Side chain choices in a minibinder against SixA

Phosphohistidine phosphatase SixA, from Alphaproteobacteria, presents a chemically mixed site. Arginines and a lysine offer positive charge, yet acidic side chains and nonpolar surfaces lie close by. A binder has to fit this patchwork while compensating for the water it strips from polar groups.

Target sequence: MSRTLILIRHCKSDWTTDAPTDHDRVLNPRGRRDAPRIGAWLAARDLIPDTVLCSDAQRTQETWERIATRLPSQPPVSLSHALYLAEPAAMLHAIRKAAGKTVALVGHCPGILTLAWDLAAMPVADPDFGAYPTGAVTVFDFDDATWGAVEQGEIRAFVTPRSLPDPA

Starting binder, 75 residues: MAPARGISLKELKEFAEHVKEAAKEVGVENLGPISEKDRGRIMLIAVAKFKEKYPDKSEQGLPLNLFDILDMLSD

Predicted starting complex, target first:
């Protein structure tokens, strides 16, 4: 049985409004429009998470909340401060403890890009995979029976808001 | 209300340009999976350039995440 991982870098952030801390910074209007487009893309491909692992920053929470509006069901969300600006090891630790067949993780660069790089069995030719812009999504398939065993997987898809198809 | 950082959006975008310039100076053309040492060096160079132009501004208001900083330049 395969395991599917969906890595999501939060959508574009607001820099025009003073936030009390970086943790409090929210999405800007572009990010708010892009997040549902990611949700529609996931739904069209039947990429519905069983579990969502989300950094507790406002921008990661808002990204997932807006993605979820386009999904046919609302998966449980685990908010964790350990995922806020996390290194790859902390994210992988959370993934390896996850339940379900399809897991989404919503996080931050550079950690989430580095994790995506570490998990990729084959290089990705898309130059945006190296930049990993806000709203970048990577879908991995692992040929493993449990999350505890995952190390490298095949990239099923990599998209960014710029490369997303127009809504149907 | 959050306290003002004292740094305008224009100044933040100037800082982001310094980050981009510093990345080239360090020899990092792609900011993907770069080392913690290179990230630190890029930030030190960019902060120094910012303080050169704005010596009276506190660097505490500058964002610390390179990827979020460079995101300000993309649109």
């Amino acid at each position: 049985m395969s395991r599917t991982l969906i890595l999501i870098r939060h959508c574009k952030s607001d820099w025009t409004t003073d936030a009390p801390t970086d943790h409090d910074r929210v999405l800007n209007p572009r990010g708010r429009r892009d997040a549902p487009r990611i949700g529609a893309w996931l739904a069209a491909r039947d990429l519905i998470p069983d579990t969502v692992l989300c950094s507790d920053a406002q921008r990661t929470q808002e990204t997932w909340e807006r993605i979820a509006t386009r999904l046919p069901s609302q998966p449980p969300v685990s908010l964790s401060h350990a995922l806020y600006l996390a290194e790859p090891a902390a994210m992988l630790h959370a993934i390896r403890k996850a339940a379900g067949k399809t897991v989404a993780l919503v996080g931050h660069c550079p950690g989430i890009l580095t994790l995506a790089w570490d998990l990729a069995a084959m290089p990705v030719a898309d130059p945006d995979f190296g930049a990993y812009p806000t709203g970048a999504v990577t879908v991995f398939d692992f040929d493993d029976a449990t999350w505890g065993a995952v190390e490298q997987g095949e990239i099923r898809a990599f998209v960014t808001p710029r490369s997303l198809p127009d809504p149907a | 209300m959050a306290p003002a950082r004292g740094i305008s959006l224009k100044e933040l975008k100037e800082f982001a340009e310094h980050v981009k310039e510093a990345a080239k100076e360090v020899g990092v053309e792609n900011l993907g999976p770069i080392s913690e040492k290179d990230r630190g060096r890029i930030m030190l160079i960019a902060v120094a350039k910012f303080k050169e132009k704005y010596p009276d501004k506190s660097e505490q208001g500058l964002p610390l995440n390179l990827f979020d900083i460079l995101d300000m330049l993309s649109d």

All structures and changes in binding described here come from computation, and none has been measured.

In the starting model, the binder's third helix makes most of the contacts. Its Asp68, for example, forms salt bridges with target Arg9, Arg25 and Arg59. Each mutant is made from the baseline, meaning the best design so far, and is compared with it.

Problem: Binder Ala2, in a loop, has no steady contact, while Pro63, in helix 3, rests against target Trp15. What do Ala2Asn and Pro63Tyr do together?

Solution: The mutant is predicted to bind much more tightly and becomes the baseline. Asn2 meets target Tyr84, and Tyr63 lies against target Pro110. The binder shifts, bringing its Leu9 and Leu12 onto the target while its Gly32 loses a backbone hydrogen bond to target Gly130. The gain may come from this rearrangement, and neither substitution can be credited alone.

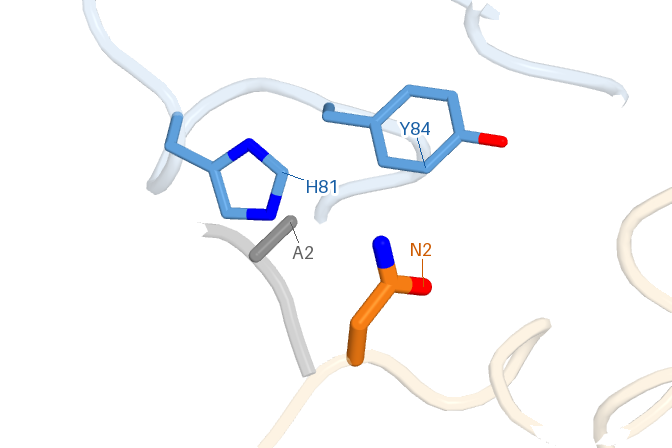
Ala2Asn near target His81 and Tyr84, with the old binder laid onto the new pose, the old side chain gray, the new one orange and target residues blue. In every panel, a dashed line is a polar contact in that particular model; the text goes by what most predictions agree on, which may be fewer bonds.

Problem: Binder Leu64, in helix 3, touches target Pro110. How does the larger side chain of Leu64Phe fare?

Solution: The calculation strongly disfavors it. Phenylalanine still touches Pro110, so the contacts do not explain the loss. Its rigid ring may fit the space less comfortably than leucine.

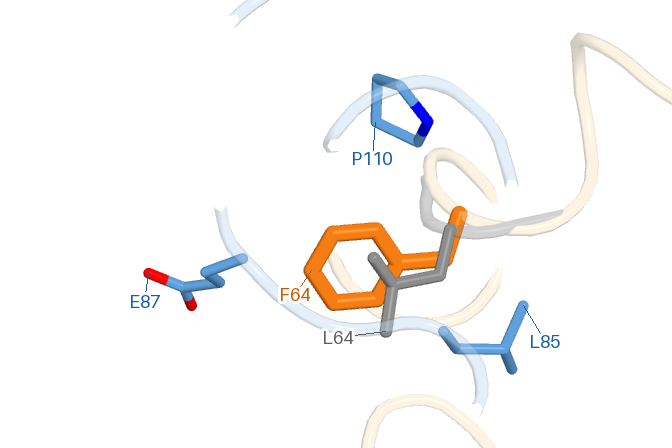
Leu64Phe with target Leu85, Glu87 and Pro110.

Problem: Binder Asp71, in helix 3, makes a salt bridge and a backbone hydrogen bond with target Lys12. It also touches and hydrogen bonds to target Thr134. What follows from Asp71Asn?

Solution: Much weaker binding is predicted, and the mutant cannot be placed reliably on the target. Asparagine is similar in shape but neutral, which suggests that the negative charge matters here.

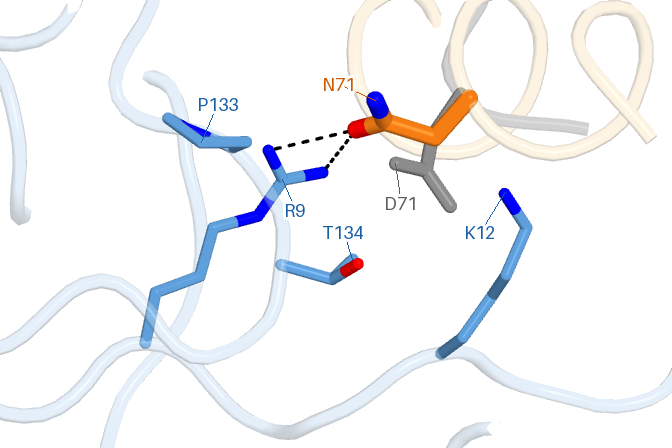
Asp71Asn with target Arg9, Lys12, Pro133 and Thr134.

Problem: Binder loop residue Pro33 grazes target Asp128 and Ala131, and binder Leu64 contacts target Pro110. What is the effect of Pro33Val with Leu64His?

Solution: The pair is expected to hurt. Val33 only brushes the target, His64 contacts target Leu85 instead of Pro110, and binder Lys13 stops resting on target Trp15. A more polar residue at 64 may suit this surface poorly, but the two effects cannot be separated.

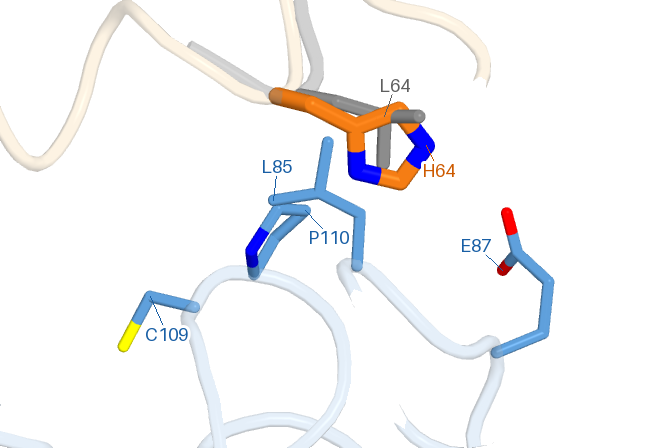
Leu64His with target Leu85, Glu87, Cys109 and Pro110.

Problem: Leu64Arg puts a positive charge where the binder's leucine meets target Pro110. Does it help or hurt?

Solution: This mutant is predicted to bind more weakly. Arg64 gains a salt bridge with target Glu87 but leaves Pro110, and binder Leu9 loses contact with target Arg25. The ion pair apparently does not repay the lost packing.

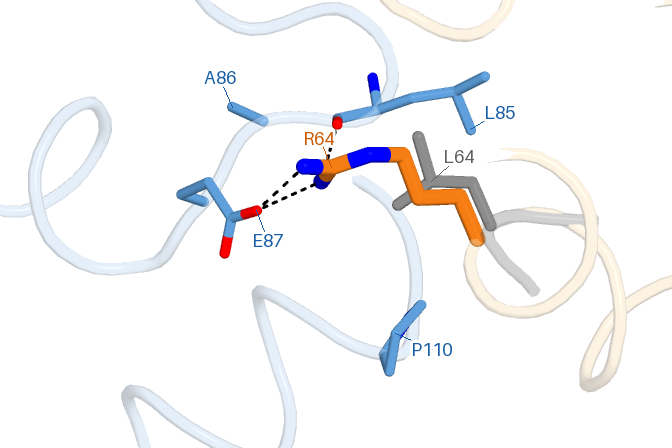
Leu64Arg with target Leu85, Ala86, Glu87 and Pro110.

Problem: Binder Leu9, in helix 1, lies against target Trp15, Ala19 and Arg25. What does Leu9Glu do?

Solution: Predicted binding is essentially unchanged, and the baseline stays. Glu9 only skims Arg25, and binder Leu12 and Lys13 also lose contacts. Meanwhile binder Asn2 hydrogen bonds to target Tyr84, and binder Ala4 settles against target Tyr84 and Leu85. Gains in the loop plausibly offset losses along the helix.

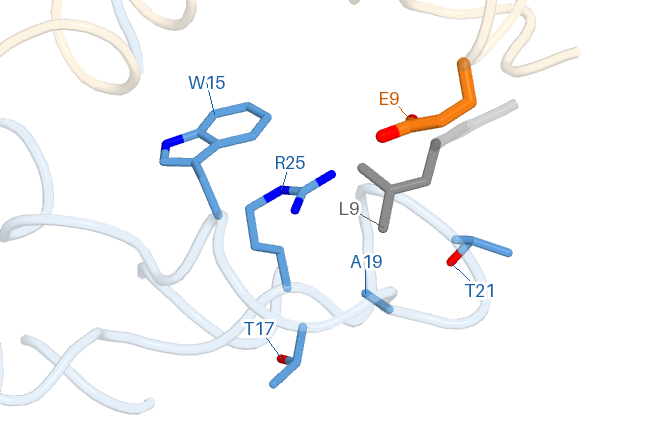
Leu9Glu with target Trp15, Ala19 and Arg25.

Problem: Binder Phe67, in helix 3, nestles against target Cys109, Pro110 and Leu113, with a backbone hydrogen bond to target Arg9. How does Phe67Gln compare?

Solution: It is expected to hurt badly. Glutamine touches Arg9 and Cys109 but gives up Pro110 and Leu113. Binder Asp71 also switches its salt bridge from target Lys12 to Arg9 and loses its hydrogen bond to target Thr134. A polar amide is probably a poor replacement for a ring on this nonpolar patch.

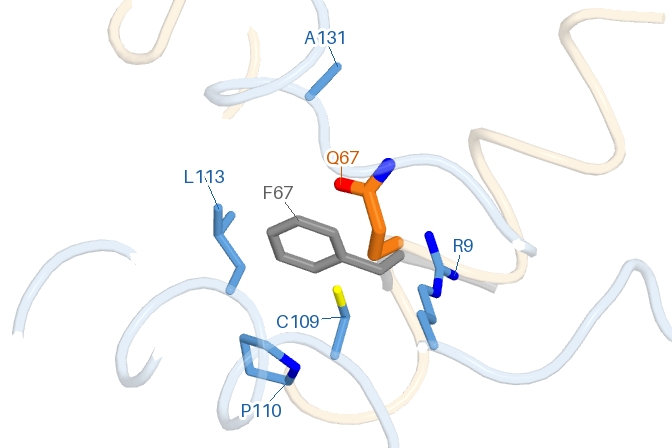
Phe67Gln with target Arg9, Cys109, Pro110 and Leu113.

Problem: Binder Tyr63 rests on target Pro110. What happens with Tyr63Leu?

Solution: The mutant is predicted to bind far more weakly. Leucine hardly reaches Pro110, and binder Asp71 again changes salt bridge partners and loses its Thr134 hydrogen bond. Aromatic rings often stack well on proline, which may be what leucine cannot reproduce.

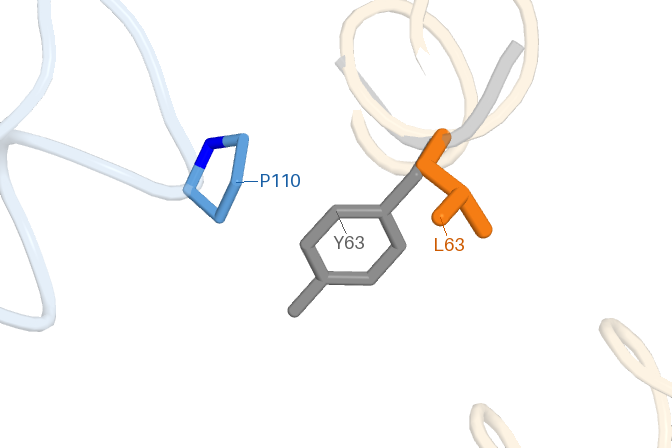
Tyr63Leu with target Pro110.

Problem: Binder Asn2 touches target Tyr84, and binder Leu64 touches target Pro110. What results from combining Asn2Ala and Leu64Ala?

Solution: The combination is strongly disfavored by the calculation. Ala2 has no lasting contact, and Ala64 touches target Leu85 in place of Pro110. Binder Asp71 undergoes the same changes as in the previous mutant. Reduced packing is a likely cause, though each substitution's share is unknown.

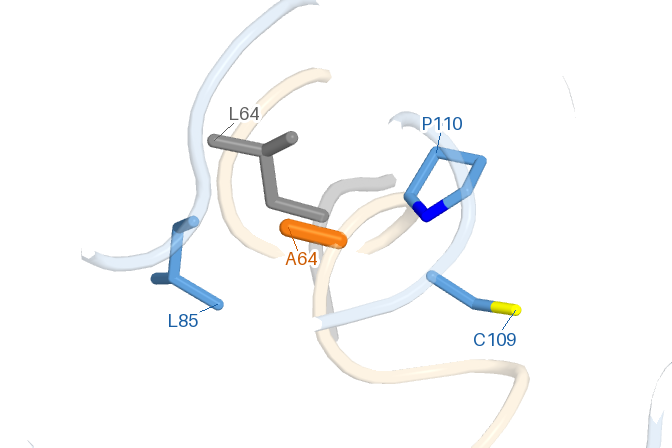
Leu64Ala with target Leu85, Cys109 and Pro110.

Problem: Binder Phe67 covers the patch around target Pro110, while binder Asp71 engages target Lys12 and Thr134. How does Phe67Asn with Asp71Ser fare?

Solution: Binding is predicted to be much weaker, with no dependable model of the complex. Removing both the ring and the charge presumably undermines helix 3's hold, in line with the single substitutions at these positions.

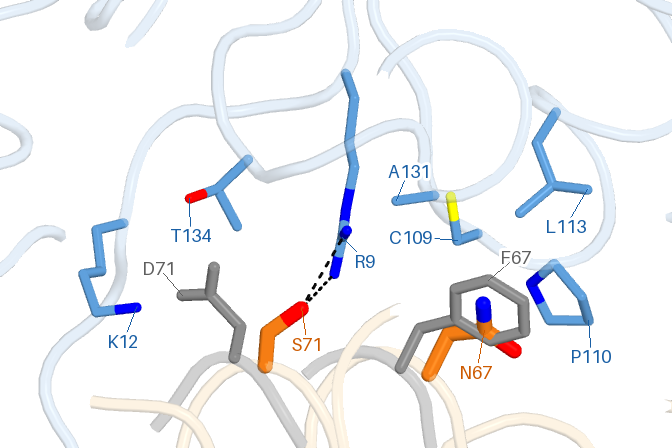
Phe67Asn and Asp71Ser with target Arg9, Lys12, Pro110, Leu113 and Thr134.

Problem: Phe67Val places a smaller nonpolar side chain where the binder's ring meets target Cys109, Pro110 and Leu113. What is the outcome?

Solution: The calculation disfavors it by a wide margin. Valine reaches only Cys109, and binder Asp71 loses its contacts with target Thr134. Nonpolar character alone seems insufficient without the size to span the patch.

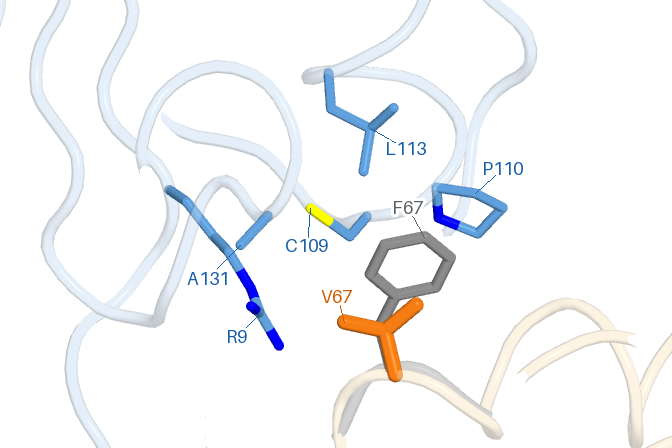
Phe67Val with target Cys109, Pro110 and Leu113.

Problem: Binder Leu9 contacts target Trp15, Ala19 and Arg25. What comes of moving the side chain's branch point with Leu9Ile?

Solution: The mutant is predicted to bind more tightly, and Ile9 joins the baseline. It keeps Arg25 and exchanges the other contacts for target Thr21 and Asp22, while binder Leu12 moves from Asp22 to Trp15. The new shape may seat helix 1 better, even though binder Asp68 now lies near the like charge of Asp22.

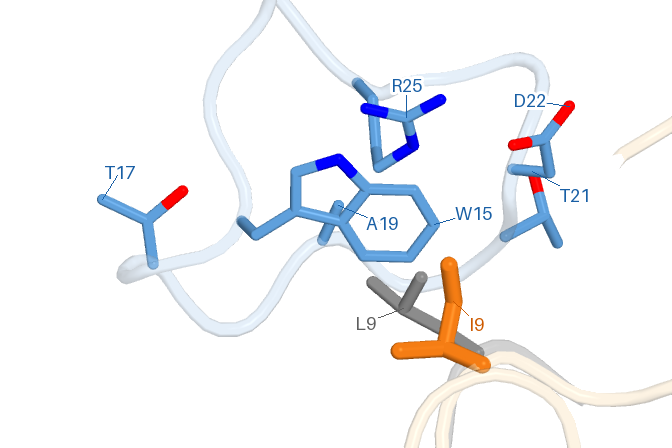
Leu9Ile with target Trp15, Ala19, Thr21, Asp22 and Arg25.

Problem: Binder Met72, in helix 3, leans on target Trp15. What does Met72Gln, of similar length, do?

Solution: It is expected to hurt considerably. Glutamine still touches Trp15, but binder Ile9 loses target Thr21 and binder Asp71 loses its salt bridge with target Lys12. Some new contacts form elsewhere. Methionine's nonpolar, polarizable side chain probably suits the indole ring better than an amide does.

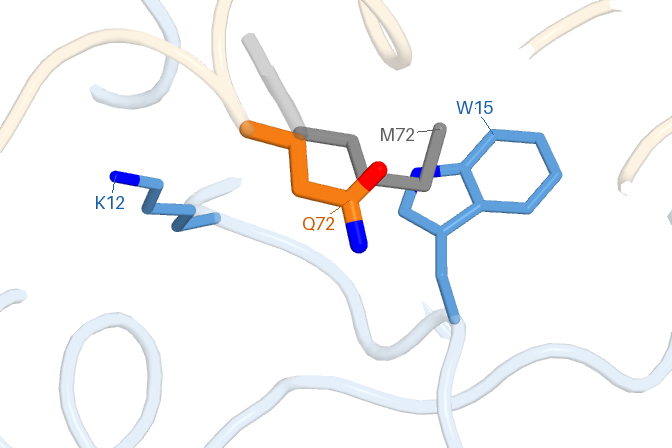
Met72Gln with target Lys12 and Trp15.

Problem: Binder Arg5, in the opening loop, has no regular partner on the target. What does the charge reversal Arg5Glu do?

Solution: The calculation favors it, and Glu5 is carried into the baseline. It hydrogen bonds to target His81 and lies against target Tyr84. The carboxylate likely gives this loop an added attachment by accepting a hydrogen bond from histidine.

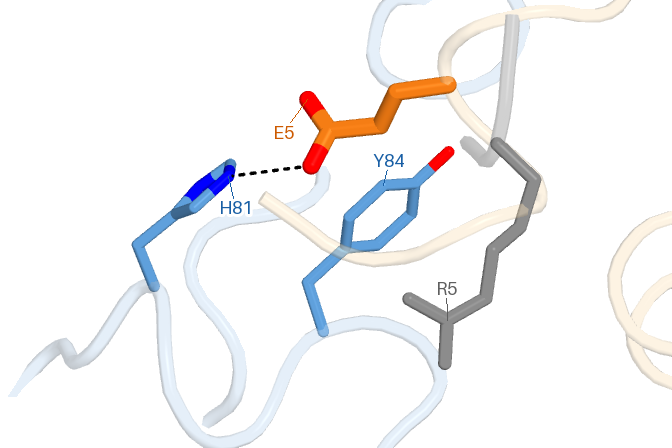
Arg5Glu with target His81 and Tyr84, the old binder laid onto the new pose.

Problem: Binder Asn65, in helix 3, makes only glancing contact with target Asp22. How does Asn65Asp fare?

Solution: Far weaker binding is predicted. The new carboxylate sits near that of Asp22, and binder Asn2, Glu5 and Asp71 each lose an interaction. Repulsion between the acids probably unsettles the wider interface.

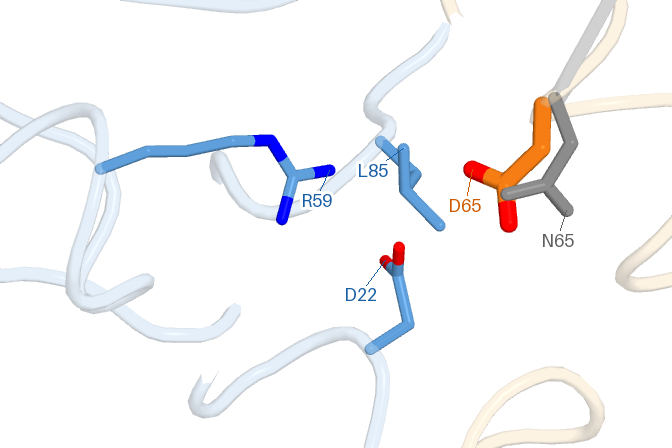
Asn65Asp with target Asp22, Arg59 and Leu85.

Problem: Binder Ile69, in helix 3, sits against target Trp15. What happens when Ile69Trp puts an aromatic side chain there?

Solution: The mutant is predicted to bind much more weakly. No trustworthy pose emerges, so contacts cannot supply a reason, although tryptophan may simply be too bulky.

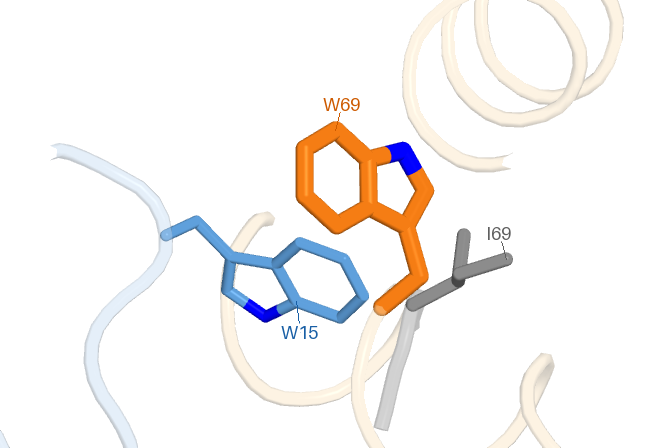
Ile69Trp with target Trp15.

The best design overall carries Ala2Asn, Arg5Glu, Leu9Ile and Pro63Tyr. Its interface is modelled with confidence, and it is predicted to bind much more tightly than the start.

Final sequence: MNPAEGISIKELKEFAEHVKEAAKEVGVENLGPISEKDRGRIMLIAVAKFKEKYPDKSEQGLYLNLFDILDMLSD

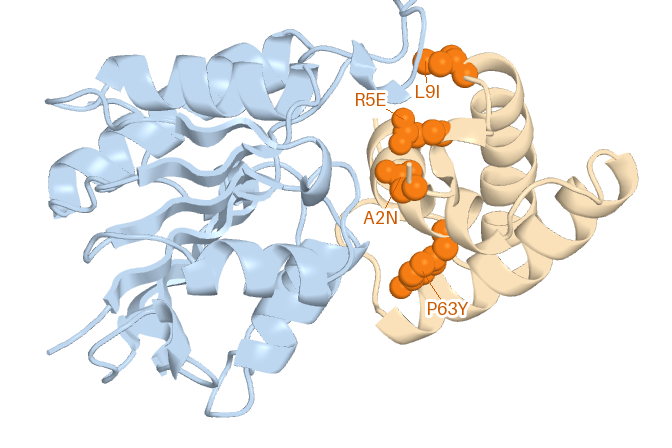
The final complex, with the target pale blue, the binder pale orange and side chains that differ from the start as orange spheres.

The predictions favor a binder whose third helix combines acids with well-fitted nonpolar side chains. Binder Asp71 appears to need its charge beside target Lys12. Binder Asp68 pairs with the target's arginines and Asp75 with Lys12, although neither is varied here. Around target Pro110, the preference is for aromatic rings at binder positions 63 and 67 and leucine at 64. Against target Trp15, it is for isoleucine at 69 and methionine at 72.

Outside that helix, the calculation favors isoleucine at binder position 9 and glutamate at 5, which joins Asn2 beside target Tyr84. It disfavors smaller side chains in place of the rings at 63 and 67, neutralizing 71, an amide at 72, an acid at 65 near target Asp22, and bulky rings at 64 or 69.